# Editing an antibody against V-type ATP synthase subunit F

The target is V-type ATP synthase subunit F from Thermoprotei: MCELSIAAIGSSRLVESFSIIGARTVIVDDPKSEEGLAKVMEAIANYKTVIIEEEIYSNVKEKLESVLSGMRYPPLIVVVPDLKNRGTSRLKDLHELLSVAVGVRLKWPR

The starting antibody Fv, numbered sequentially along each chain: VH: EVQLLESGGGLVQPGGSLRLSCAASGFTFSKYSMSWVRQAPGKGLEWVSAISSSGGSTYYADSVKGRFTISRDNSKNTLYLQMNSLRAEDTAVYYCAKRLTKFSAFSFWGQGTLVTVSS VL: DIVMTQSPDSLAVSLGERATINCKSSQSDEYNDRGELPVAWYQQKPGQPPKLLIYWLIFRYSGVPDRFSGSGSGTDFTLTISSLQAEDVAVYYCQQLYNTKWTFGQGTKVEIK

Predicted complex (target, then binder):
């Protein structure tokens, strides 16, 4: 079985573009629900890096920080802009999001 | 309203087999992971088995592995537990439980069905 | 494998007083760095199935009164009922998920003193 170290959390199937870097993708329809919160917490528990869309993060931020402060080895949390609000170039958009997710700006022609 | 109704319990001899069913309603069954949890009379809770929303992943407690098989039919909104090679220590009330997510707590429980394994 | 040990086994508390239930998880050499230790608490009244009270250590499930709270860190966890009510007479179970196995504590019976 593959061992995944990266999870990517988004509100739509567009988050599946992160699978290109090996991320396990998680769709959260309603971040205010118990189900939505539990999905975020599962990612926190099972991955070393968690990429999370801005809208979802803003809805869970206080609860998330409370859990993280009690964790022995909390994951790196990377907040990214919502995919649904991105422009039209799929490859360029993915490249920019990957740069944010890995903490480096990839050198890419405009 | 969420409802889980277990059935299929009863008296069975050691070494026998029994199939439990859990009819689900009030939620989109195919979206949720499910579990069986049992409680021997006068005793505490013991997790038995878990299954993913699609049925693609199954998990078992060591005490039942190889003897019990969890399954689901999402078209019938029904969870199953096939119990083979039953032992006296399998005597318990068996609860069907809905999970919040794949790896989370048991958010809703049925009323349970009694399985008695006795000569 | 994880063992969840609750203390006390039985607790008698006067109405309106605080009830405190402790739960300790055994540690495993197989502990991973991802913090896979989601703790939950359940209430079971006589003749009824269990009901979820607390999930992910501290979050109250929908409909659970705010007198119930969860806390803890590492291997030590606590359920607190800040002002015991008559309807809180029940057996309480802690539960931890680790390595795809759900393990329950042995239960703590709470009674009115």
């Amino acid at each position: 079985m593959c061992e995944l170290s990266i999870a990517a959390i988004g509100s739509s199937r567009l988050v599946e573009s992160f699978s290109i870097i090996g991320a396990r993708t998680v769709i959260v329809d309603d971040p205010k629900s118990e189900e939505g919160l539990a999905k975020v917490m599962e990612a926190i528990a099972n991955y070393k890096t968690v990429i999370i869309e801005e809208e979802i993060y803003s809805n869970v931020k206080e609860k998330l920080e409370s859990v993280l402060s009690g964790m022995r080895y909390p994951p790196l949390i990377v907040v990214v802009p919502d995919l649904k609000n991105r422009g039209t170039s799929r490859l360029k958009d993915l490249h920019e999001l990957l740069s944010v997710a890995v903490g480096v700006r990839l050198k890419w022609p405009r | 309203e969420v409802q889980l109704l277990e059935s299929g319990g009863g008296l069975v001899q050691p070494g026998g087999s029994l199939r439990l069913s859990c009819a689900a309603s009030g939620f989109t069954f195919s979206k949720y992971s499910m579990s069986w949890v049992r409680q021997a009379p006068g005793k505490g809770l013991e997790w038995v088995s878990a299954i993913s929303s699609s049925g693609g992943s199954t998990y078992y407690a060591d005490s039942v592995k190889g003897r019990f098989t969890i399954s689901r039919d999402n078209s019938k909104n029904t969870l199953y537990l096939q119990m083979n090679s039953l032992r006296a220590e399998d005597t318990a009330v068996y609860y069907c439980a809905k999970r919040l997510t794949k790896f989370s707590a048991f958010s809703f429980w049925g009323q349970g069905t009694l399985v008695t394994v006795s000569s | 494998d994880i063992v969840m040990t609750q203390s006390p086994d039985s607790l008698a508390v006067s109405l309106g007083e605080r009830a405190t239930i402790n739960c300790k998880s055994s540690q495993s050499d197989e502990y991973n760095d991802r913090g896979e230790l989601p703790v939950a608490w359940y209430q079971q009244k006589p003749g009824q199935p269990p009901k979820l009270l607390i999930y992910w250590l501290i979050f109250r499930y929908s409909g659970v009164p705010d007198r119930f709270s969860g806390s803890g860190s590492g291997t030590d966890f606590t359920l607190t009922i800040s002002s015991l009510q008559a309807e809180d007479v029940a057996v309480y179970y802690c539960q931890q998920l680790y390595n795809t196995k759900w393990t329950f504590g042995q239960g703590t019976k709470v009674e009115i003193k």

All structures and effects on binding described here are computed estimates, not measurements.

## Step 1

Heavy Y32R, L100Y and T101N replace residues that together cover target E34, E35, A38 and E42. In this variant, the predicted interaction is weaker than in the starting design, which remains the running best. No reliable pose emerges, but losing the hydrogen bonds from heavy Y32 to target E35 and heavy T101 to target E42 may contribute.

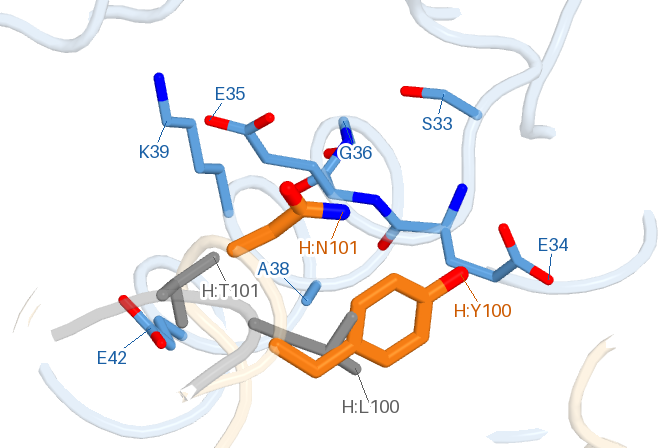
Heavy T101N and L100Y on the earlier pose, with old side chains gray, new ones orange, and target residues including E34, A38 and E42 blue. In every panel, a dashed line is a polar contact in that particular model; the text goes by what most predictions agree on, which may be fewer bonds.

## Step 2

Heavy T101D and K102N alter residues beside target E42, while light D33N alters one grazing target Y73. These edits severely compromise predicted affinity. The binding mode becomes uncertain; the added acid and lost positive charge probably suit this glutamate-rich surface poorly.

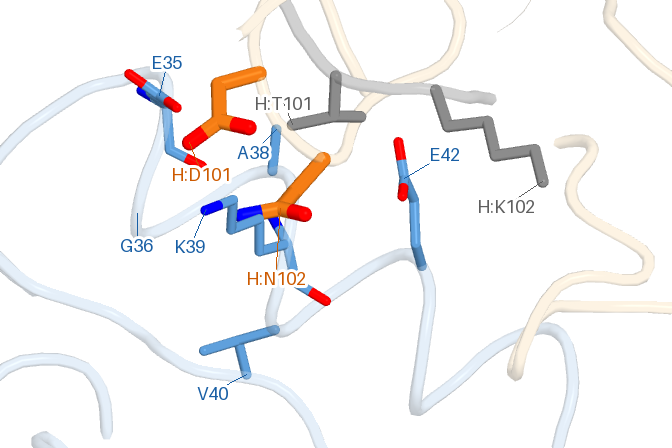
Heavy T101D and K102N on the earlier pose, near target E35 and E42.

## Step 3

Heavy T101D now accompanies light G35V and F59Q. The glycine brushes target A45, and the phenylalanine rests against target L37, M41, K63 and V67. The combination greatly weakens expected affinity. No dependable pose results, though a polar glutamine plausibly fits that largely hydrophobic patch badly.

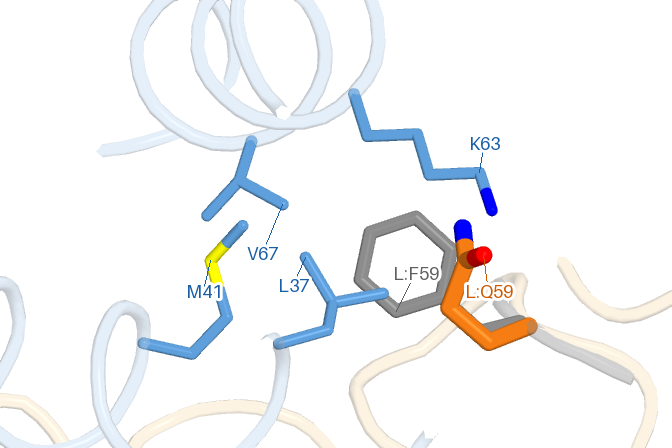
Light F59Q on the earlier pose, among target L37, M41, K63 and V67.

## Step 4

Light G35A and Y98L change the glycine near target A45 and a tyrosine without lasting target contact. By prediction, this is probably a neutral change, and it is not kept. The alanine still only brushes target A45 and the leucine stays unengaged, suggesting tolerant, peripheral positions.

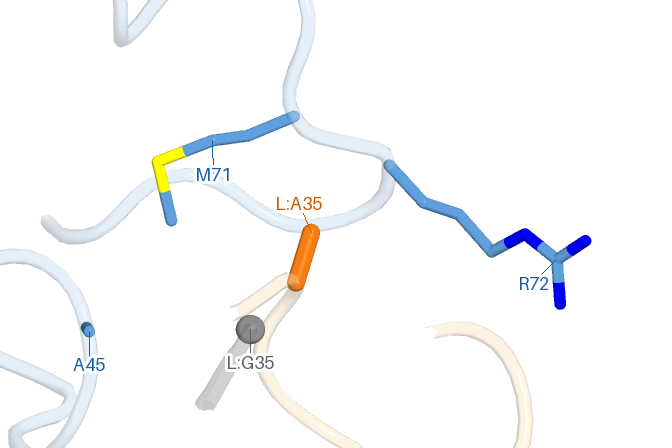
Light G35A near target A45, M71 and R72.

## Step 5

Heavy F103Q and light D33P replace loop residues that graze target E42 and Y73, respectively. In this variant, the modelled interaction is strengthened, making it the running best. Heavy Q103 hydrogen-bonds to target N46 and, through its backbone, to target E42. Light R34 gains contacts with target Y47, M71 and R72, perhaps because the adjacent proline steadies CDR-L1. Either edit could be responsible.

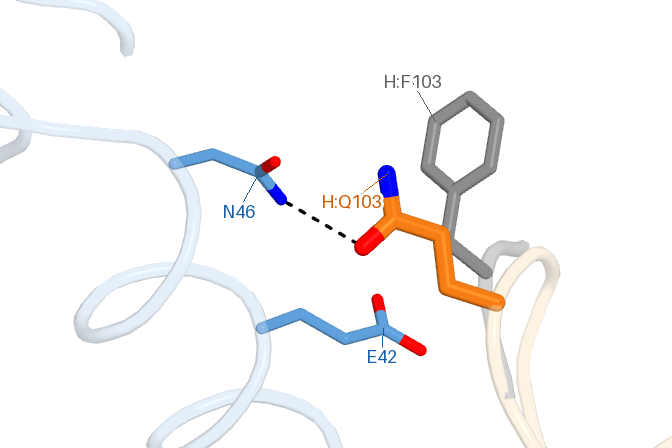
Heavy F103Q beside target E42 and N46.

## Step 6

Heavy R99H changes a residue without steady contact, heavy T101A removes a hydrogen-bond partner of target E42, and light E36Y changes one lying against target A45. The edits boost predicted affinity and are carried forward. The new side chains touch the target faintly at most, but heavy K31 gains a salt bridge to target D29, so the benefit may be indirect.

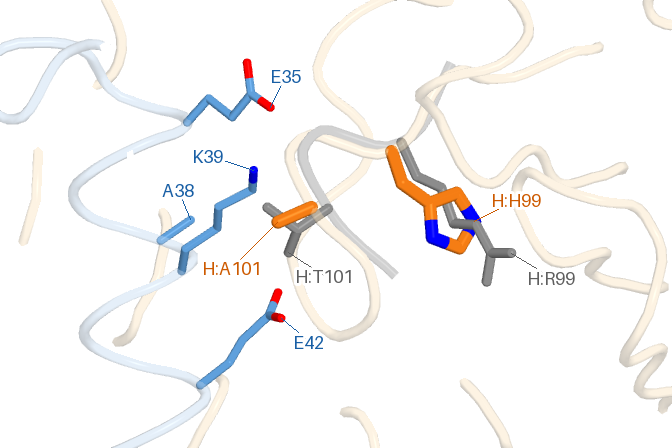
Heavy T101A and R99H with target A38, K39 and E42.

## Step 7

Heavy L100K replaces a leucine against target E34, E35 and A38; light W56I replaces a tryptophan spanning target A38, M41, E42 and A45. The pair sharply weakens computed affinity. The antibody cannot be placed confidently, perhaps because isoleucine cannot cover the helix as the broad indole ring does.

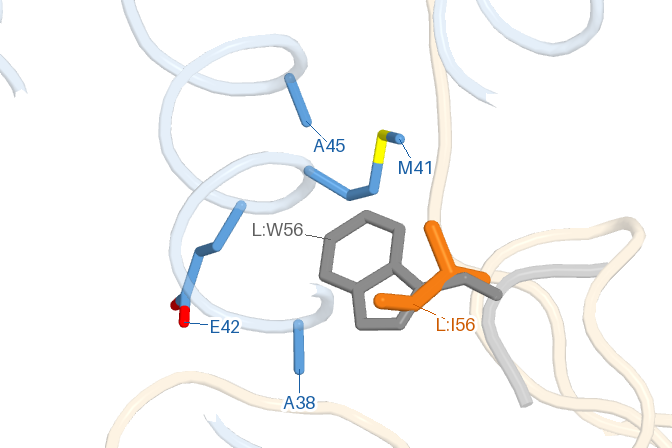
Light W56I with target A38, M41, E42 and A45.

## Step 8

Light P38N and T100N alter residues that make no consistent target contact. The prediction is that this is probably a better binder, and it becomes the running best. Neither asparagine engages the target, but light P33 now meets target Y73 and light L37 meets target M71, while heavy S104 loses a backbone hydrogen bond to target E42. CDR-L1 may be settling differently.

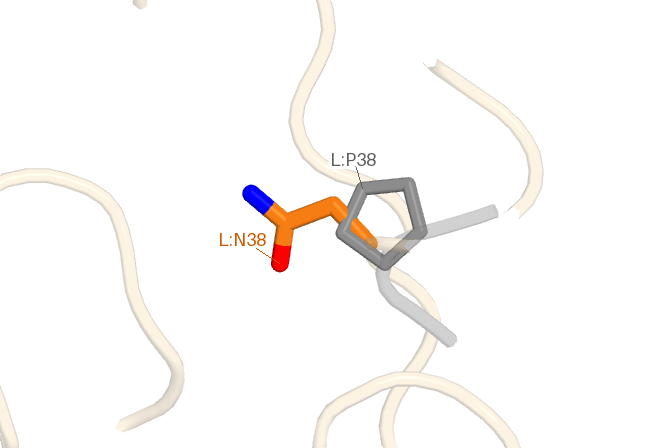
Light P38N, with no target residue close enough to draw.

## Step 9

Heavy S33A and light K101I also change residues that do not steadily touch the target. In this variant, the predicted interaction is weakened. Both positions remain unengaged, and although light W56 loses contact with target A38, the contacts offer no clear explanation.

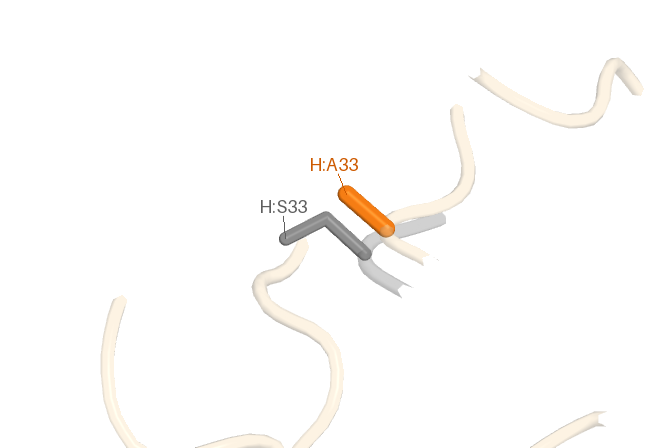
Heavy S33A, with no target residue within drawing range.

## Step 10

Heavy Y32W alters the tyrosine bonded to target E35, light L37Y a leucine against target V67 and M71, and light W56L the helix-covering tryptophan. These edits badly compromise modelled affinity. Heavy W32 still touches target E35 but lacks the hydrogen bond, light Y37 disengages, and light L56 retains only target M41. Poorer shape complementarity is the likely cause.

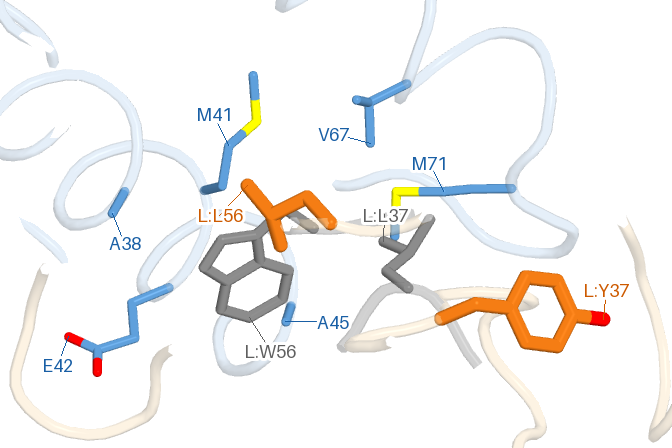
Light W56L and L37Y with target M41, A45, V67 and M71.

## Step 11

Heavy L100H and light Y61R replace residues lying against target E34, the leucine also reaching target E35 and A38. Together they greatly reduce expected affinity. The pose shifts: the histidine keeps only target E34, the arginine finds no stable partner, and heavy Y32 leaves target E35. Packing seems more useful here than opposite charge.

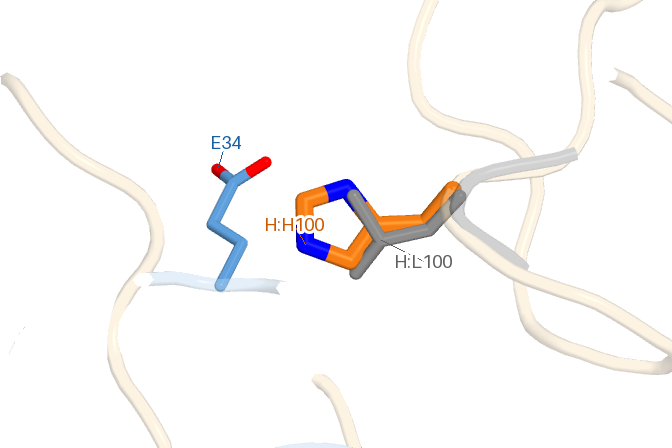
Heavy L100H near target E34, with the old binder laid onto the new pose.

## Step 12

Heavy K102Q removes a positive charge near target R24. Light Y55D and F59R replace rings that between them touch target E34, L37, M41, K63 and V67. As modelled, this is probably a far worse binder. No pose is trustworthy; burying charges against hydrophobic residues presumably costs more than any relieved repulsion returns.

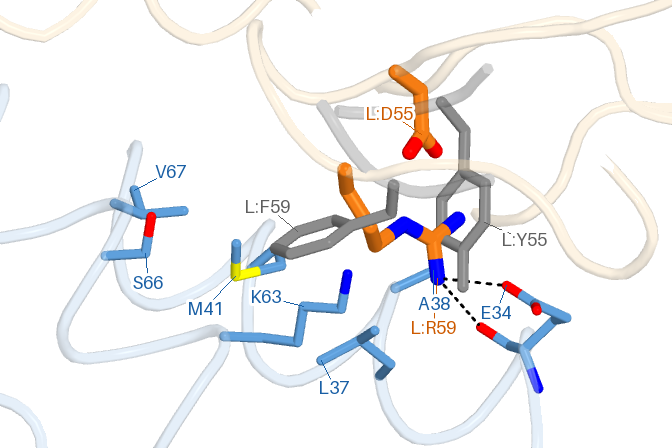
Light F59R and Y55D with target E34, L37, M41 and V67.

## Step 13

Heavy Y32Q and L100K change the tyrosine and leucine covering target E34, E35 and A38. In this variant, the computed interaction is much weakened. The lysine forms a salt bridge with target E34, but the pose shifts, heavy Q32 disengages, and heavy K102 and Q103 lose their backbone bonds to target E42. The ion pair apparently cannot repay those losses.

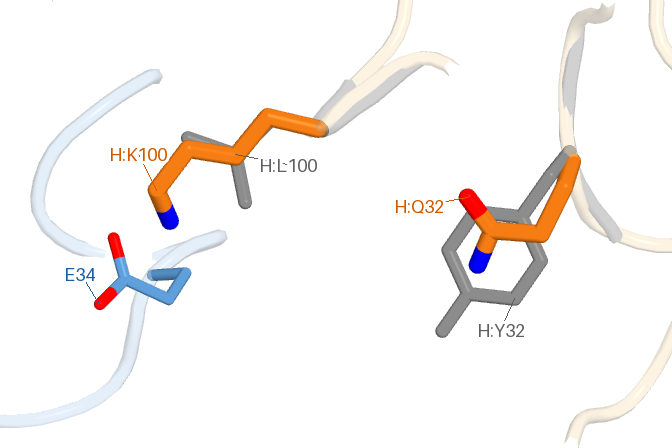
Heavy L100K and Y32Q with target E34, the old binder laid onto the new pose.

## Step 14

Heavy Q103F and light Y36E restore starting residues, and light G35A changes an unengaged glycine. The glutamine contacts target E42 and N46; the tyrosine skims target G70, M71 and R72. The edits boost predicted affinity, giving a new running best. Heavy F103 keeps the backbone bond to target E42, and neither edited light residue holds the target. Light Y31, however, gains hydrogen bonds to the backbone of target R72 and Y73, which may explain the gain.

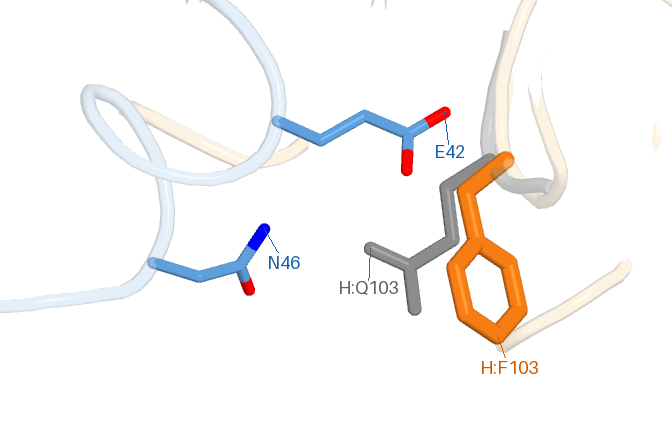
Heavy Q103F beside target E42 and N46.

## Step 15

Heavy K102E and F103Q alter residues whose backbones bond to target E42. The pair weakens expected affinity. Those bonds survive, but heavy Y32 loses its hydrogen bond to target E35, and heavy L100 leaves target E34 and A38. Because the glutamine was acceptable in step 5, the added acid is the likelier, though unproven, cause.

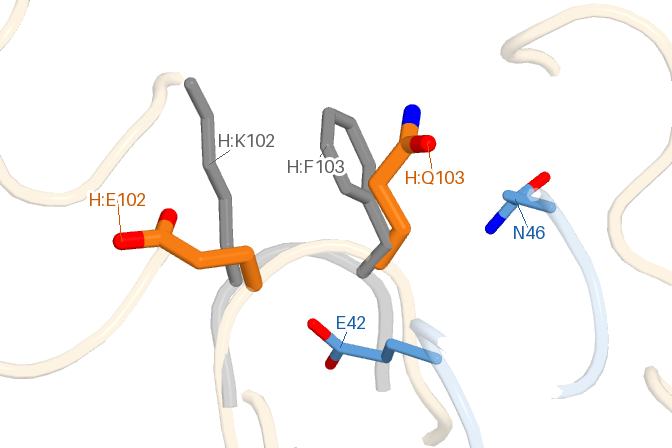
Heavy F103Q and K102E near target E42 and N46.

## Step 16

Heavy L100M changes the leucine on target E34 and A38, light P33A a proline skimming target A45 and M71, and light F59L the ring on the hydrophobic patch. By prediction, this is probably a worse binder. Each replacement keeps its partners, yet heavy Y32 and light Y31 lose hydrogen bonds to target E35 and Y73, respectively. Small changes of shape may loosen the wider fit.

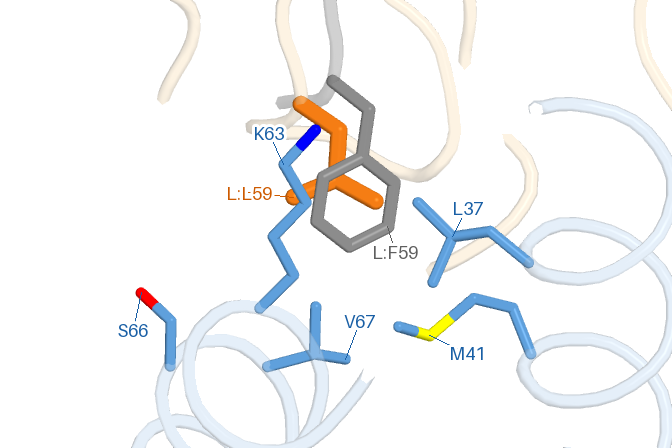
Light F59L among target L37, M41, K63 and V67.

## Step 17

Light L37P, Y55F and F59I alter residues that collectively cover target E34, L37, M41, K63, V67 and M71. In this variant, the predicted interaction is greatly weakened. The proline keeps its contacts, but light F55 loses target L37, and light I59 loses target M41 and V67. Incomplete coverage of the hydrophobic patch is a plausible reason.

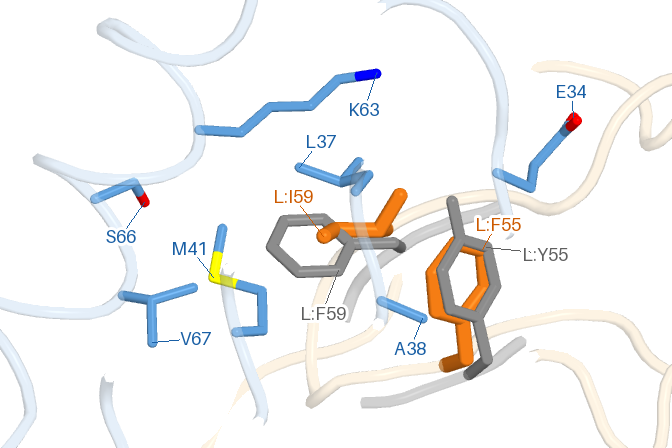
Light F59I and Y55F with target E34, L37, M41 and V67.

## What the predictions favor

The overall best is the design from step 14, predicted to bind far better than the start. It carries heavy R99H and T101A with light D33P, G35A, P38N and T100N.

Its sequence: VH: EVQLLESGGGLVQPGGSLRLSCAASGFTFSKYSMSWVRQAPGKGLEWVSAISSSGGSTYYADSVKGRFTISRDNSKNTLYLQMNSLRAEDTAVYYCAKHLAKFSAFSFWGQGTLVTVSS VL: DIVMTQSPDSLAVSLGERATINCKSSQSDEYNPRAELNVAWYQQKPGQPPKLLIYWLIFRYSGVPDRFSGSGSGTDFTLTISSLQAEDVAVYYCQQLYNNKWTFGQGTKVEIK

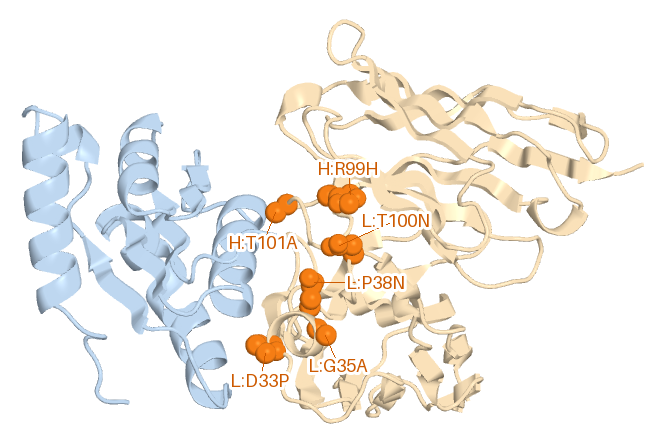
The final complex, with the target pale blue, the binder pale orange, and side chains that differ from the start as orange spheres.

The predictions favor aromatic rings at light Y55, W56 and F59 over the helical surface around target L37, M41 and V67, supported by aliphatic light L37 and I58. At the acidic edge, they favor heavy L100 and light Y61 against target E34, a hydrogen-bonding heavy Y32 at target E35, and a positive heavy K31 beside target D29.

Target E42 is held by heavy S104 and the backbones of heavy K102 and F103, while a small alanine suffices at heavy position 101. In CDR-L1, light Y31 bonds to the backbone of target R72 and Y73, and light R34 to target N46.

The predicted gains come from grouped edits around this core, apparently by helping neighboring residues engage. The predictions disfavor combinations that add acids at heavy positions 101 or 102, replace heavy Y32 or L100, or exchange the central light-chain rings for aliphatic, polar or charged side chains.